# Substitutions in a nanobody designed against a Marinomonas head decoration protein

The target was a head decoration protein from Marinomonas: MTEVYQKQNIPTTAGSEPTTFANGQVTSGVTCPKLTPLALRTADSQIVVWEPAGSGGAEKALFLSAMAMDTTAGAAQKEVIKGGYFNEAAINWPDGMTAVQKAAAFAGTPISHSVVR

The starting nanobody, numbered sequentially along its chain, was: QVQLVESGGGLVQAGDSLRLSCAASGRTSSYGLMGWFRQALGKEREFVAVIDLFGGKTYYTDSVKGRFTISRDNAKNTVYLQMNSLKPEDTAVYYCARAPYSRYNRARDPGTYNYWGQGTQVTVSS

Folding the sequences together gives this model.
């Protein structure tokens, strides 16, 4: 009797394109997992969690978190993803996102994503 | 879309305990806030408790500290409110609420929350 087992994974990238990074100050009070859409607040150039219904830059998805983040102790410098090609299922989308909204979220940025089979 | 369904309300006597549950379903994220608000007859909806779904931090209004405990089971996509030492002043409709973003400093504001349950009645007789 031969047992075969497979490690179950959701791949993070959708292809071989290189992931590129930026450093920036993440605002205080953020808690989020890896691969969370992030934005840049125009008033102070701090990185915030993407708010699709927000304003002041928070409504424009520009980055993905490169790691889980916890800035409840205060604003902190973090490395974030600014470019690459990702598995859409691995991205930690906010509540209530439709397939159309996800497909459009990073339009015009160096980040792209698709459903990986 | 996200739906919230509360359960566990009822009529109890002062000093009793109740546990409320709120199950979330639909297109849910792995982060954000879930909390409880209550509305007594003739009053505005008021904040009770909140939990940060990713980090697990909790926050309570002063009148319930030490008596109420909010907790979560992320595998079941459910939060709970354990209410001990109930008082007649706790009588209200209790609403579960969910915010799709972590906005810790605005957690007491009902406007922070995008999704609401139907409410469950808790009545505490003296």
């Amino acid at each position: 009797m031969t047992e075969v087992y497979q490690k179950q994974n959701i791949p993070t990238t959708a292809g071989s394109e290189p992931t590129t990074f930026a450093n920036g100050q993440v605002t205080s009070g953020v808690t989020c997992p890896k691969l969370t859409p992030l934005a840049l607040r125009t008033a102070d150039s701090q990185i915030v969690v993407w708010e699709p219904a927000g304003s002041g830059g928070a409504e424009k998805a520009l980055f993905l978190s490169a790691m889980a983040m916890d800035t409840t102790a205060g604003a902190a410098q973090k490395e974030v993803i600014k470019g690459g090609y990702f598995n859409e299922a691995a991205i930690n989308w906010p509540d209530g996102m439709t397939a159309v909204q996800k497909a459009a979220a990073f339009a015009g940025t160096p980040i792209s994503h698709s459903v990986v089979r | 879309q996200v739906q919230l369904v509360e359960s566990g309300g009822g009529l109890v006597q002062a000093g009793d305990s109740l546990r409320l549950s709120c199950a979330a379903s639909g297109r849910t994220s792995s982060y954000g806030l879930m909390g409880w608000f209550r509305q007594a007859l003739g009053k505005e909806r008021e904040f009770v408790a909140v939990i940060d779904l990713f980090g697990g931090k909790t926050y309570y209004t002063d009148s319930v500290k030490g008596r109420f405990t909010i907790s979560r089971d992320n595998a079941k996509n459910t939060v709970y409110l354990q209410m001990n030492s109930l008082k007649p002043e706790d009588t209200a409709v209790y609403y579960c609420a969910r915010a799709p973003y972590s906005r810790y400093n605005r957690a007491r504001d009902p406007g922070t929350y995008n999704y609401w349950g139907q409410g469950t009645q808790v009545t505490v007789s003296s």

All structures and outcomes were computed by modelling and comparing interfaces, and none was measured.

Mutant 1. F54L/Y101W changed two aromatic residues of the binder. F54 in CDR2 had rested against target T31, C32, P33 and A68, and Y101 in CDR3 against target E51. The mutant was predicted to bind less avidly than the starting design, which remained the baseline. L54 no longer reached A68, while W101 added contact with target V49 and a hydrogen bond to E51. Lost packing at position 54 may have outweighed those gains, although neither substitution was tested alone.

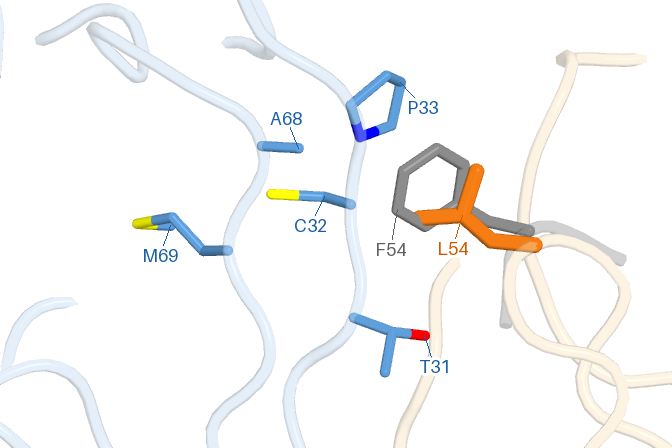
F54L, with the old side chain in gray, the new one in orange, and target T31, C32, P33, A68 and M69 in blue. These views use one predicted model apiece and draw its polar contacts as dashes; only those that persist from model to model count as bonds in the text.

Mutant 2. Y31M/Y101K replaced two binder tyrosines. Y31 in CDR1 had packed against target P33, T36, N92 and W93 and hydrogen-bonded to the N92 backbone, while Y101 had touched target E51. Interaction with the target was predicted to be disfavoured, and the pair was dropped. The model could not place this mutant reliably, so no contacts were available to explain the result.

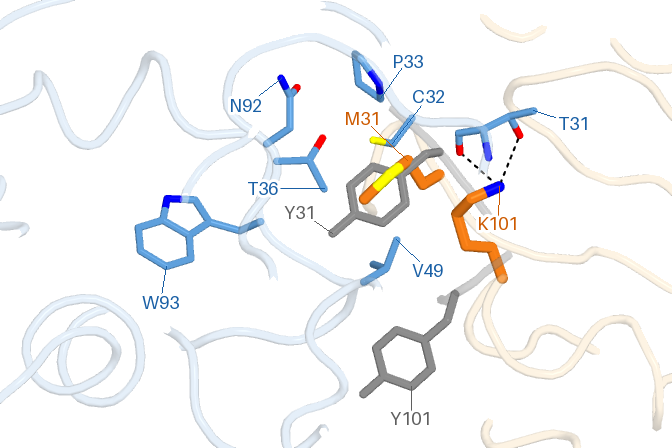
Y31M/Y101K, shown with target P33, T36, V49, N92 and W93.

Mutant 3. K57R altered a CDR2 lysine that had lain against target T72 and hydrogen-bonded to it. By the model's reckoning, this was a stronger binder than the baseline, and K57R was carried forward. R57 still touched T72 but now hydrogen-bonded to the backbone of target G29. Arginine keeps the positive charge while offering longer reach and more hydrogen-bond donors, which probably suited a position between two target loops.

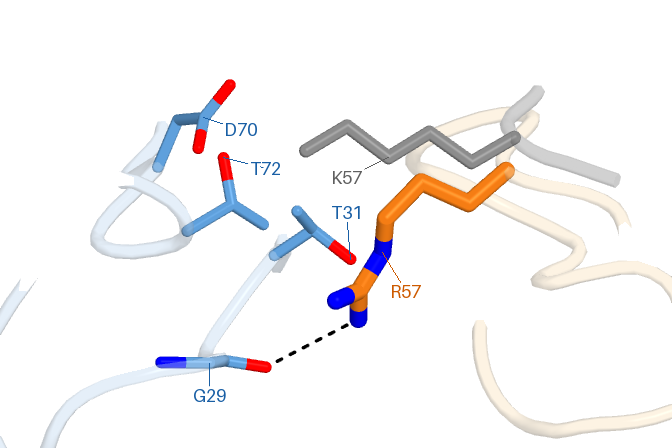
K57R, shown with target G29, T31, D70 and T72.

Mutant 4. S29G/G55L/Y104V altered all three CDRs. Binder S29 had packed against target P94 and D95, hydrogen-bonding to the target W93 backbone and, through its own backbone, to D95. Binder G55 had only grazed target T31, and Y104 had made no lasting contact. The combination was expected to improve binding, and all three substitutions joined the baseline. Binder G29 retained the backbone bond to D95, and L55 settled against target T31 and D70. V104 touched target T72 and paired its backbone with that of target G29, while binder R57 gained a salt bridge to D70. A closer fit around these target loops was a plausible cause, but no single substitution could be credited.

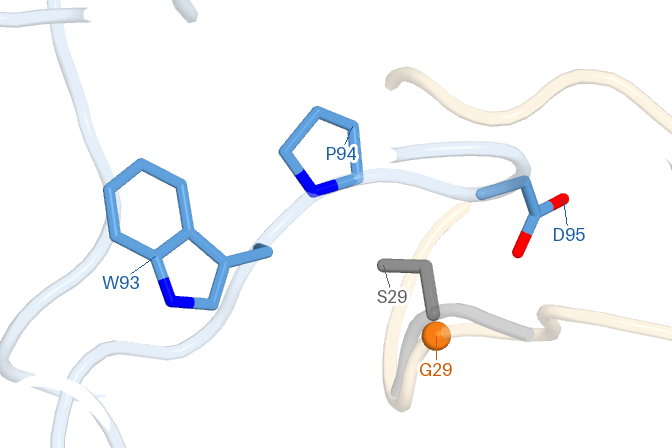
S29G, shown with target W93, P94 and D95.

Mutant 5. N114H changed a CDR3 residue that had no consistent partner on the target. With this substitution, the modelled complex was about as stable as before, and the baseline kept N114. The histidine merely brushed target A53, suggesting that it sat too far toward the edge of the interface to matter.

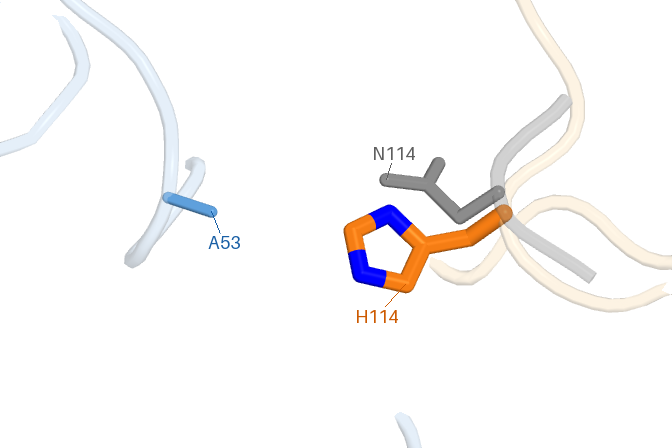
N114H, shown with target A53.

Mutant 6. A99T/P100S changed neighbours in CDR3, where A99 had scarcely reached target D95 and P100 had packed against it. The predicted interaction benefited, and both substitutions were carried forward. T99 remained marginal, whereas S100 lay against target P94 and D95 and hydrogen-bonded to the D95 backbone. Proline cannot donate a hydrogen bond, so this new bond was a reasonable explanation, though T99 might also have influenced the loop's shape.

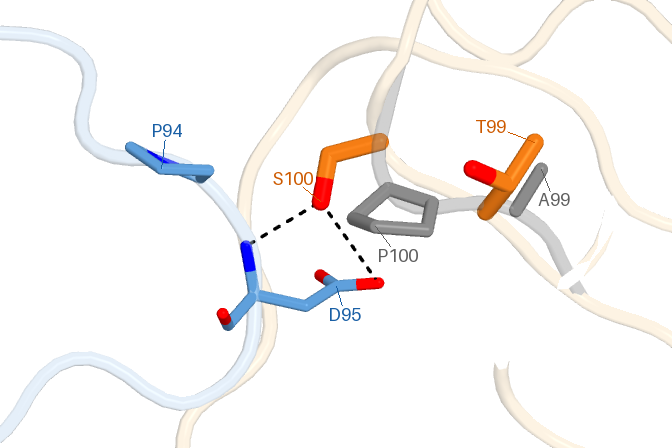
A99T/P100S, shown with target P94 and D95.

Mutant 7. N105D put a negative charge on a CDR3 residue that had hydrogen-bonded to target S28 and touched target G29. The mutant was predicted to bind much as the baseline did and was not kept. D105 preserved the bond to S28, probably because either side chain can accept a hydrogen bond from serine. Binder R103 lost its salt bridge to target E51 and came near the like-charged target R41, with no evident net cost.

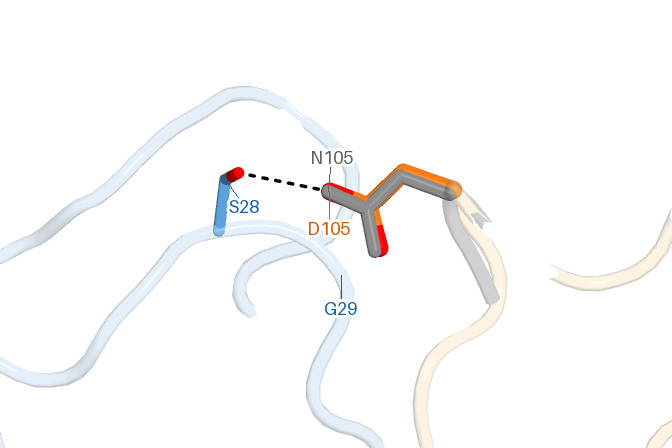
N105D, shown with target S28 and G29.

Mutant 8. Y31T/S100T introduced two threonines. Binder Y31 had spanned target P33, T36, V49, N92 and W93, and S100 had engaged target P94 and D95. In the model, interaction with the target was strongly disfavoured, and the baseline stood. T31 of the binder reached only P33, while T100 reproduced the serine's packing and hydrogen bond. The loss therefore seemed to come mainly from position 31, where threonine was too small to cover the same surface.

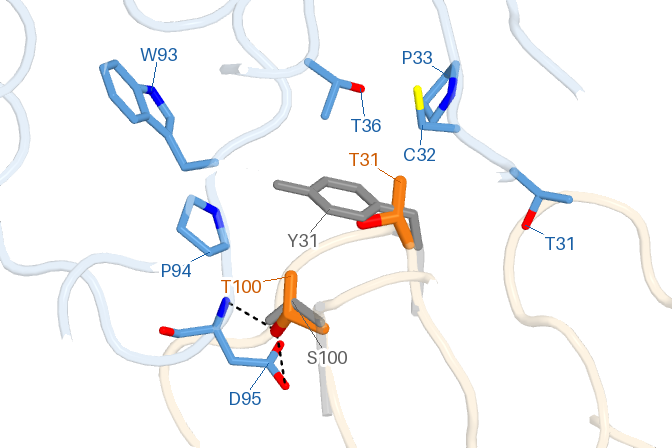
Y31T/S100T, shown with target P33, T36, W93, P94 and D95.

Mutant 9. R27N shortened a CDR1 residue that had touched target G96 and T98 and formed a backbone-to-backbone hydrogen bond with G96. The model judged it about as good a binder as the baseline, so R27 stayed. N27 held on to G96 and exchanged the T98 contact for a hydrogen bond to the target M97 backbone. A bond made through the main chain needs no particular side chain, which may explain the tolerance.

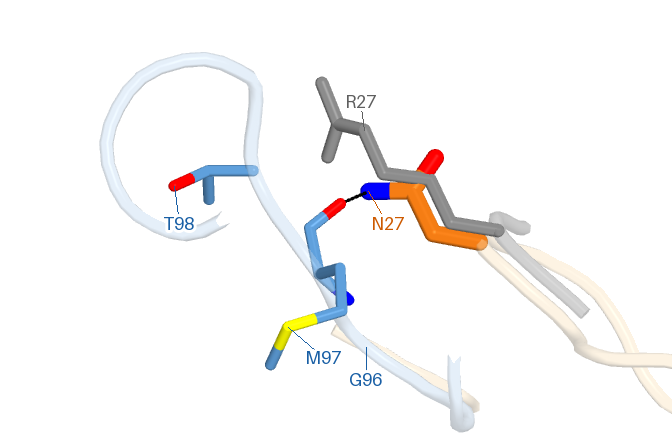
R27N, shown with target G96, M97 and T98.

Mutant 10. L55V/Y101K/S102G altered CDR2 and CDR3. L55 had touched target T31 and D70, Y101 had touched target E51 and P52, and S102 had hydrogen-bonded to the side chain and backbone of T31. The set was expected to leave binding roughly as it was and was not adopted. V55 kept the T31 contact, K101 kept E51, and G102 only skimmed the target. Binder Y31 also lost its bond to the target N92 backbone. Either the lost contacts mattered little, or placing lysine near the acidic E51 made up for them.

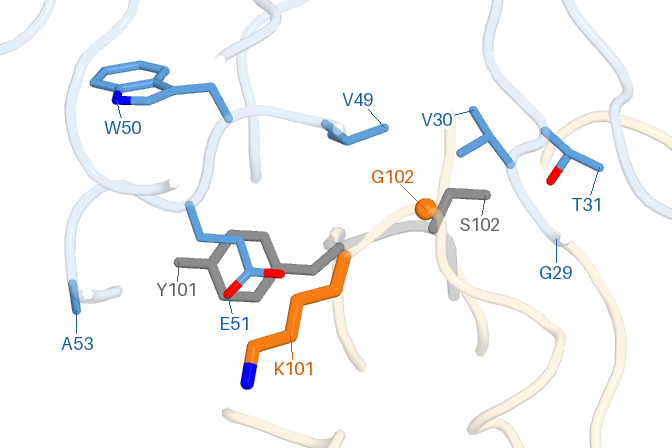
Y101K/S102G, shown with target G29, V30, T31, V49 and E51.

Mutant 11. L55S/R98K/Y101K again changed binder L55, beside target T31 and D70, and Y101, beside target E51 and P52. R98 in CDR3 had packed against target D95 and formed a salt bridge with it. The complex was computed to be about as stable as before, and the baseline was unchanged. S55 made no stable contact, K101 stayed against E51, and K98 preserved the salt bridge. This suggested that another positive residue could serve at position 98 and that the packing of L55 was dispensable.

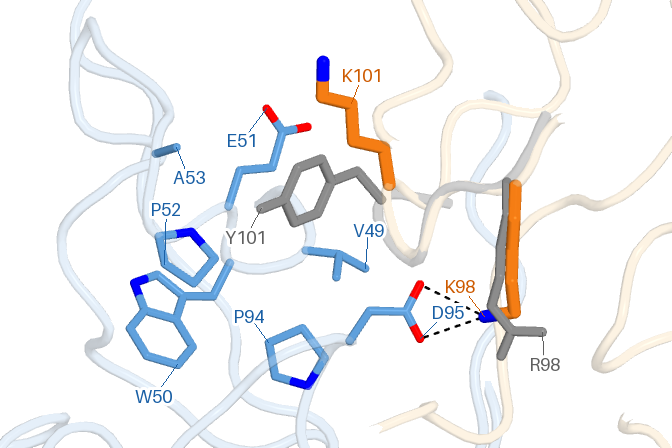
R98K/Y101K, shown with target E51, P52, P94 and D95.

Mutant 12. Y31W/L55S enlarged the CDR1 ring that had covered target P33, T36, V49, N92 and W93, and shrank the CDR2 residue beside target T31 and D70. The predicted interaction suffered greatly, and the pair was discarded. W31 touched target C32, P33, T36 and V49 but lost N92 and W93, while S55 again found no regular partner. Since L55S had been tolerated in mutant 11, tryptophan was the likelier cause. The site appeared to need a particular shape as well as an aromatic ring.

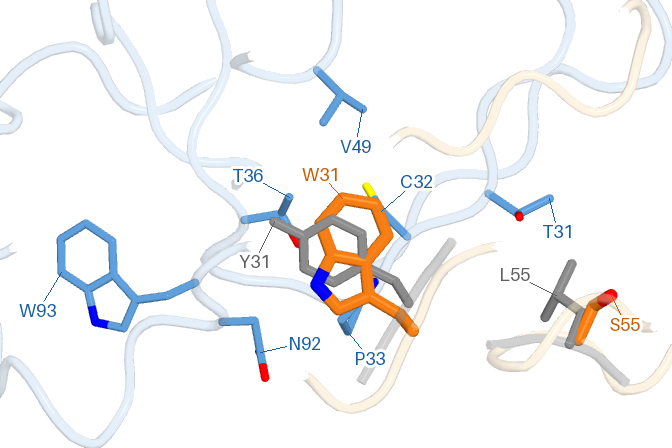
Y31W/L55S, shown with target T31, C32, P33, T36, V49, N92 and W93.

Mutant 13. S100Y/V104A/Y115E lay entirely in CDR3. S100 had engaged target P94 and D95, V104 had touched target G29 and T72, and Y115 had leaned on D95. The mutant was predicted to bind less avidly than the baseline and was set aside. Y100 reached target P52 but lacked the hydrogen bond to the D95 backbone, A104 kept only its backbone bond, and E115 had no steady contact. A looser hold on D95, perhaps worsened by a nearby negative charge, could have accounted for the decline.

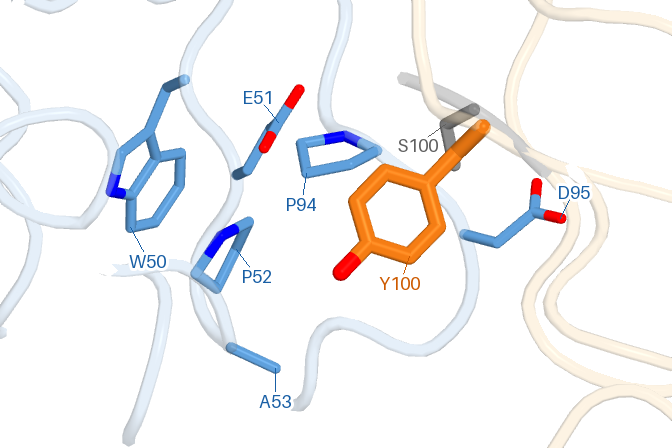
S100Y, shown with target E51, P52, P94 and D95.

Mutant 14. S100Q/R103G replaced the CDR3 serine bonded to the target D95 backbone and the arginine that had formed a salt bridge with target E51. Interaction was predicted to be heavily disfavoured, and neither substitution was kept. Q100 still hydrogen-bonded to D95, though no longer to its backbone. G103 gave up the salt bridge and made a main-chain bond with target G29. Either lost interaction, or the added flexibility of glycine, might have contributed.

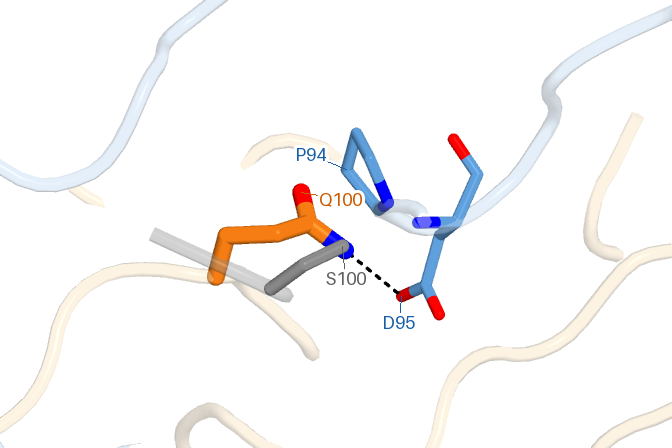
S100Q, shown with target P94 and D95.

Mutant 15. G29S/Y101D/S102Y restored a CDR1 serine and altered CDR3. Binder G29 had bonded through its backbone to target D95, Y101 had touched target E51 and P52, and S102 had hydrogen-bonded to target T31. By the model's reckoning, this was a weaker binder, so the baseline held. S29 regained its contacts with target W93 and P94, D101 sat against E51, and Y102 left T31 for target G29, V30 and V49. Binder Y31 lost its hold on target N92 and W93. That loss and repulsion between D101 and E51 were both plausible causes.

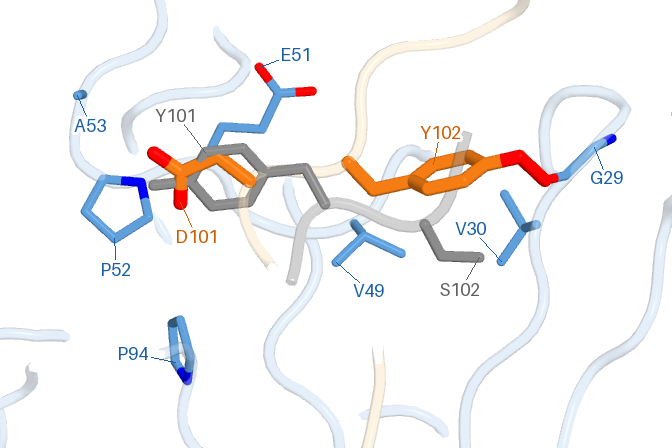
Y101D/S102Y, shown with target G29, V30, V49, E51 and P52.

Mutant 16. D52N/F54L/S102M changed binder residues surrounding target T31. D52 in CDR2 and S102 had hydrogen-bonded to it, and F54 had covered it along with target C32, P33 and A68. The combination was expected to weaken binding sharply and was rejected. N52 kept a hydrogen bond but lost its packing, L54 touched only C32, and M102 met T31 without bonding to it. Binder contacts with target D70 and T72 also fell away. As in mutant 1, leucine covered less than phenylalanine, although the cost could not be divided among the substitutions.

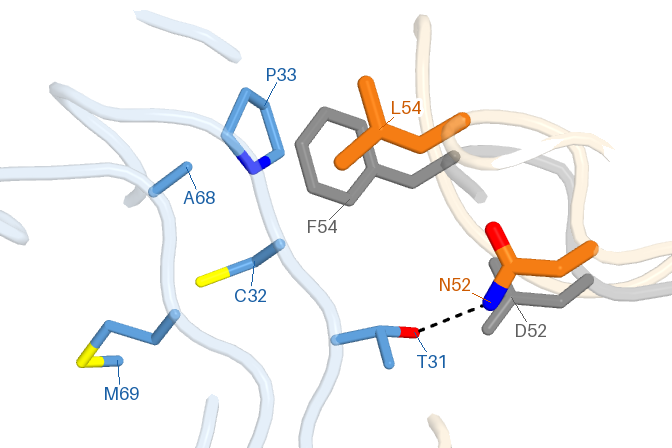
D52N/F54L, shown with target T31, C32, P33, A68 and M69.

Mutant 17. D52H changed only the CDR2 aspartate that had packed against target T31 and hydrogen-bonded to it. With histidine there, the modelled complex was far less stable, and D52 was retained. H52 still touched T31 but made no hydrogen bond, and binder F54 lost its own contact with that residue. The bulkier ring probably both broke the polar pairing and disturbed the packing beside it.

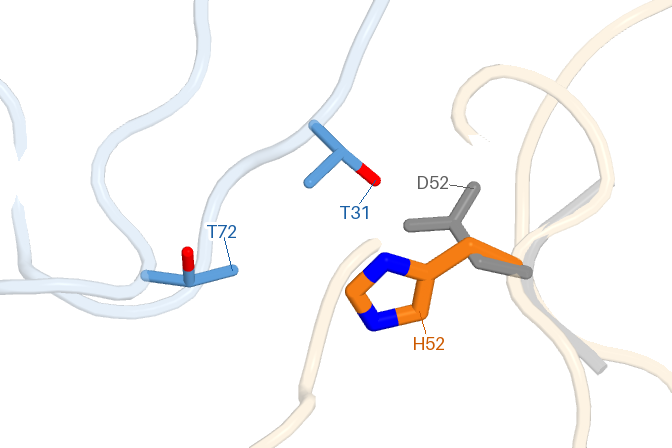
D52H, shown with target T31 and T72.

Mutant 18. G29S/S100P returned two binder positions to their starting residues. G29 had bonded through its backbone to target D95, and S100 had touched target P94 and D95 while bonding to the D95 backbone. The predicted interaction suffered, and the baseline was kept. S29 added contact with P94 and a further bond to D95, while P100 kept the packing but lost the hydrogen bond. This fitted a useful role for the S100 bond, though position 29 could have shared responsibility.

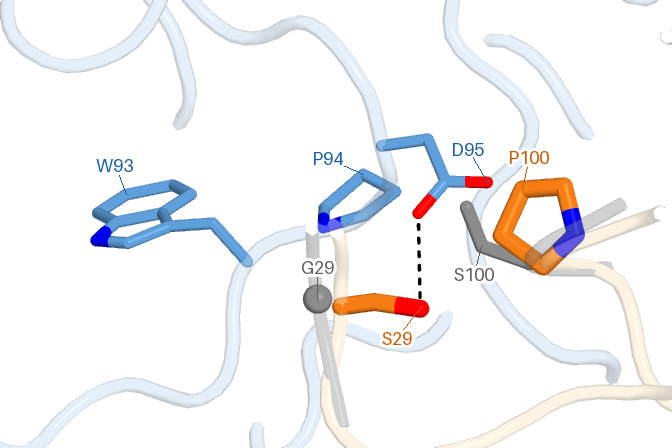
G29S/S100P, shown with target W93, P94 and D95.

The best design overall was mutant 6, which carried S29G/G55L/K57R/A99T/P100S/Y104V and was predicted to bind far better than the starting nanobody. Its sequence was: QVQLVESGGGLVQAGDSLRLSCAASGRTGSYGLMGWFRQALGKEREFVAVIDLFLGRTYYTDSVKGRFTISRDNAKNTVYLQMNSLKPEDTAVYYCARTSYSRVNRARDPGTYNYWGQGTQVTVSS

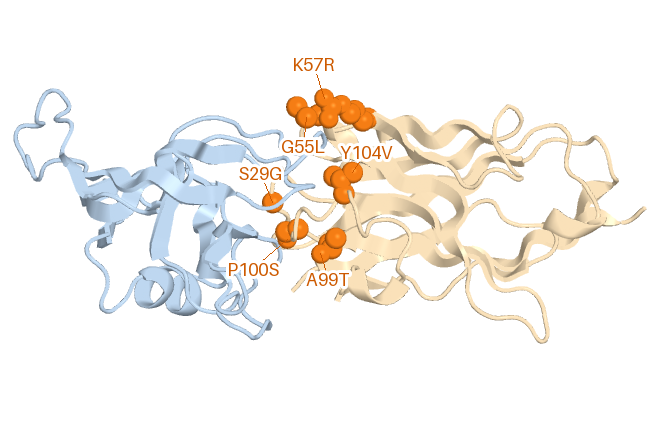
The final complex, with the target in pale blue, the binder in pale orange, and side chains that differ from the start as orange spheres.

Against this target, the predictions favoured a binder that held both the region around target T31 and P33 and the loop around target D95. The clearest preferences, each tested by a lone substitution, were aspartate over histidine at binder position 52, bonded to target T31, and arginine over lysine at 57, which finally engaged target D70 and T72. Combined substitutions pointed to tyrosine at binder position 31, spanning target P33 to W93, and phenylalanine at 54, covering target T31 to P33 and A68. Around D95, they supported a small hydrogen-bond donor such as serine at binder position 100, with a positive residue at 98 and tyrosine at 115 alongside. Binder G29, L55, T99 and V104 belonged to favourable sets, but their separate contributions remained unknown.

The predictions argued against replacing the rings at binder positions 31 and 54, adding bulk at 52, or putting proline or a large side chain at 100. More tentatively, they discouraged acidic residues facing target E51 or D95. Binder positions 27, 55, 105 and 114 appeared to offer the most room for variation.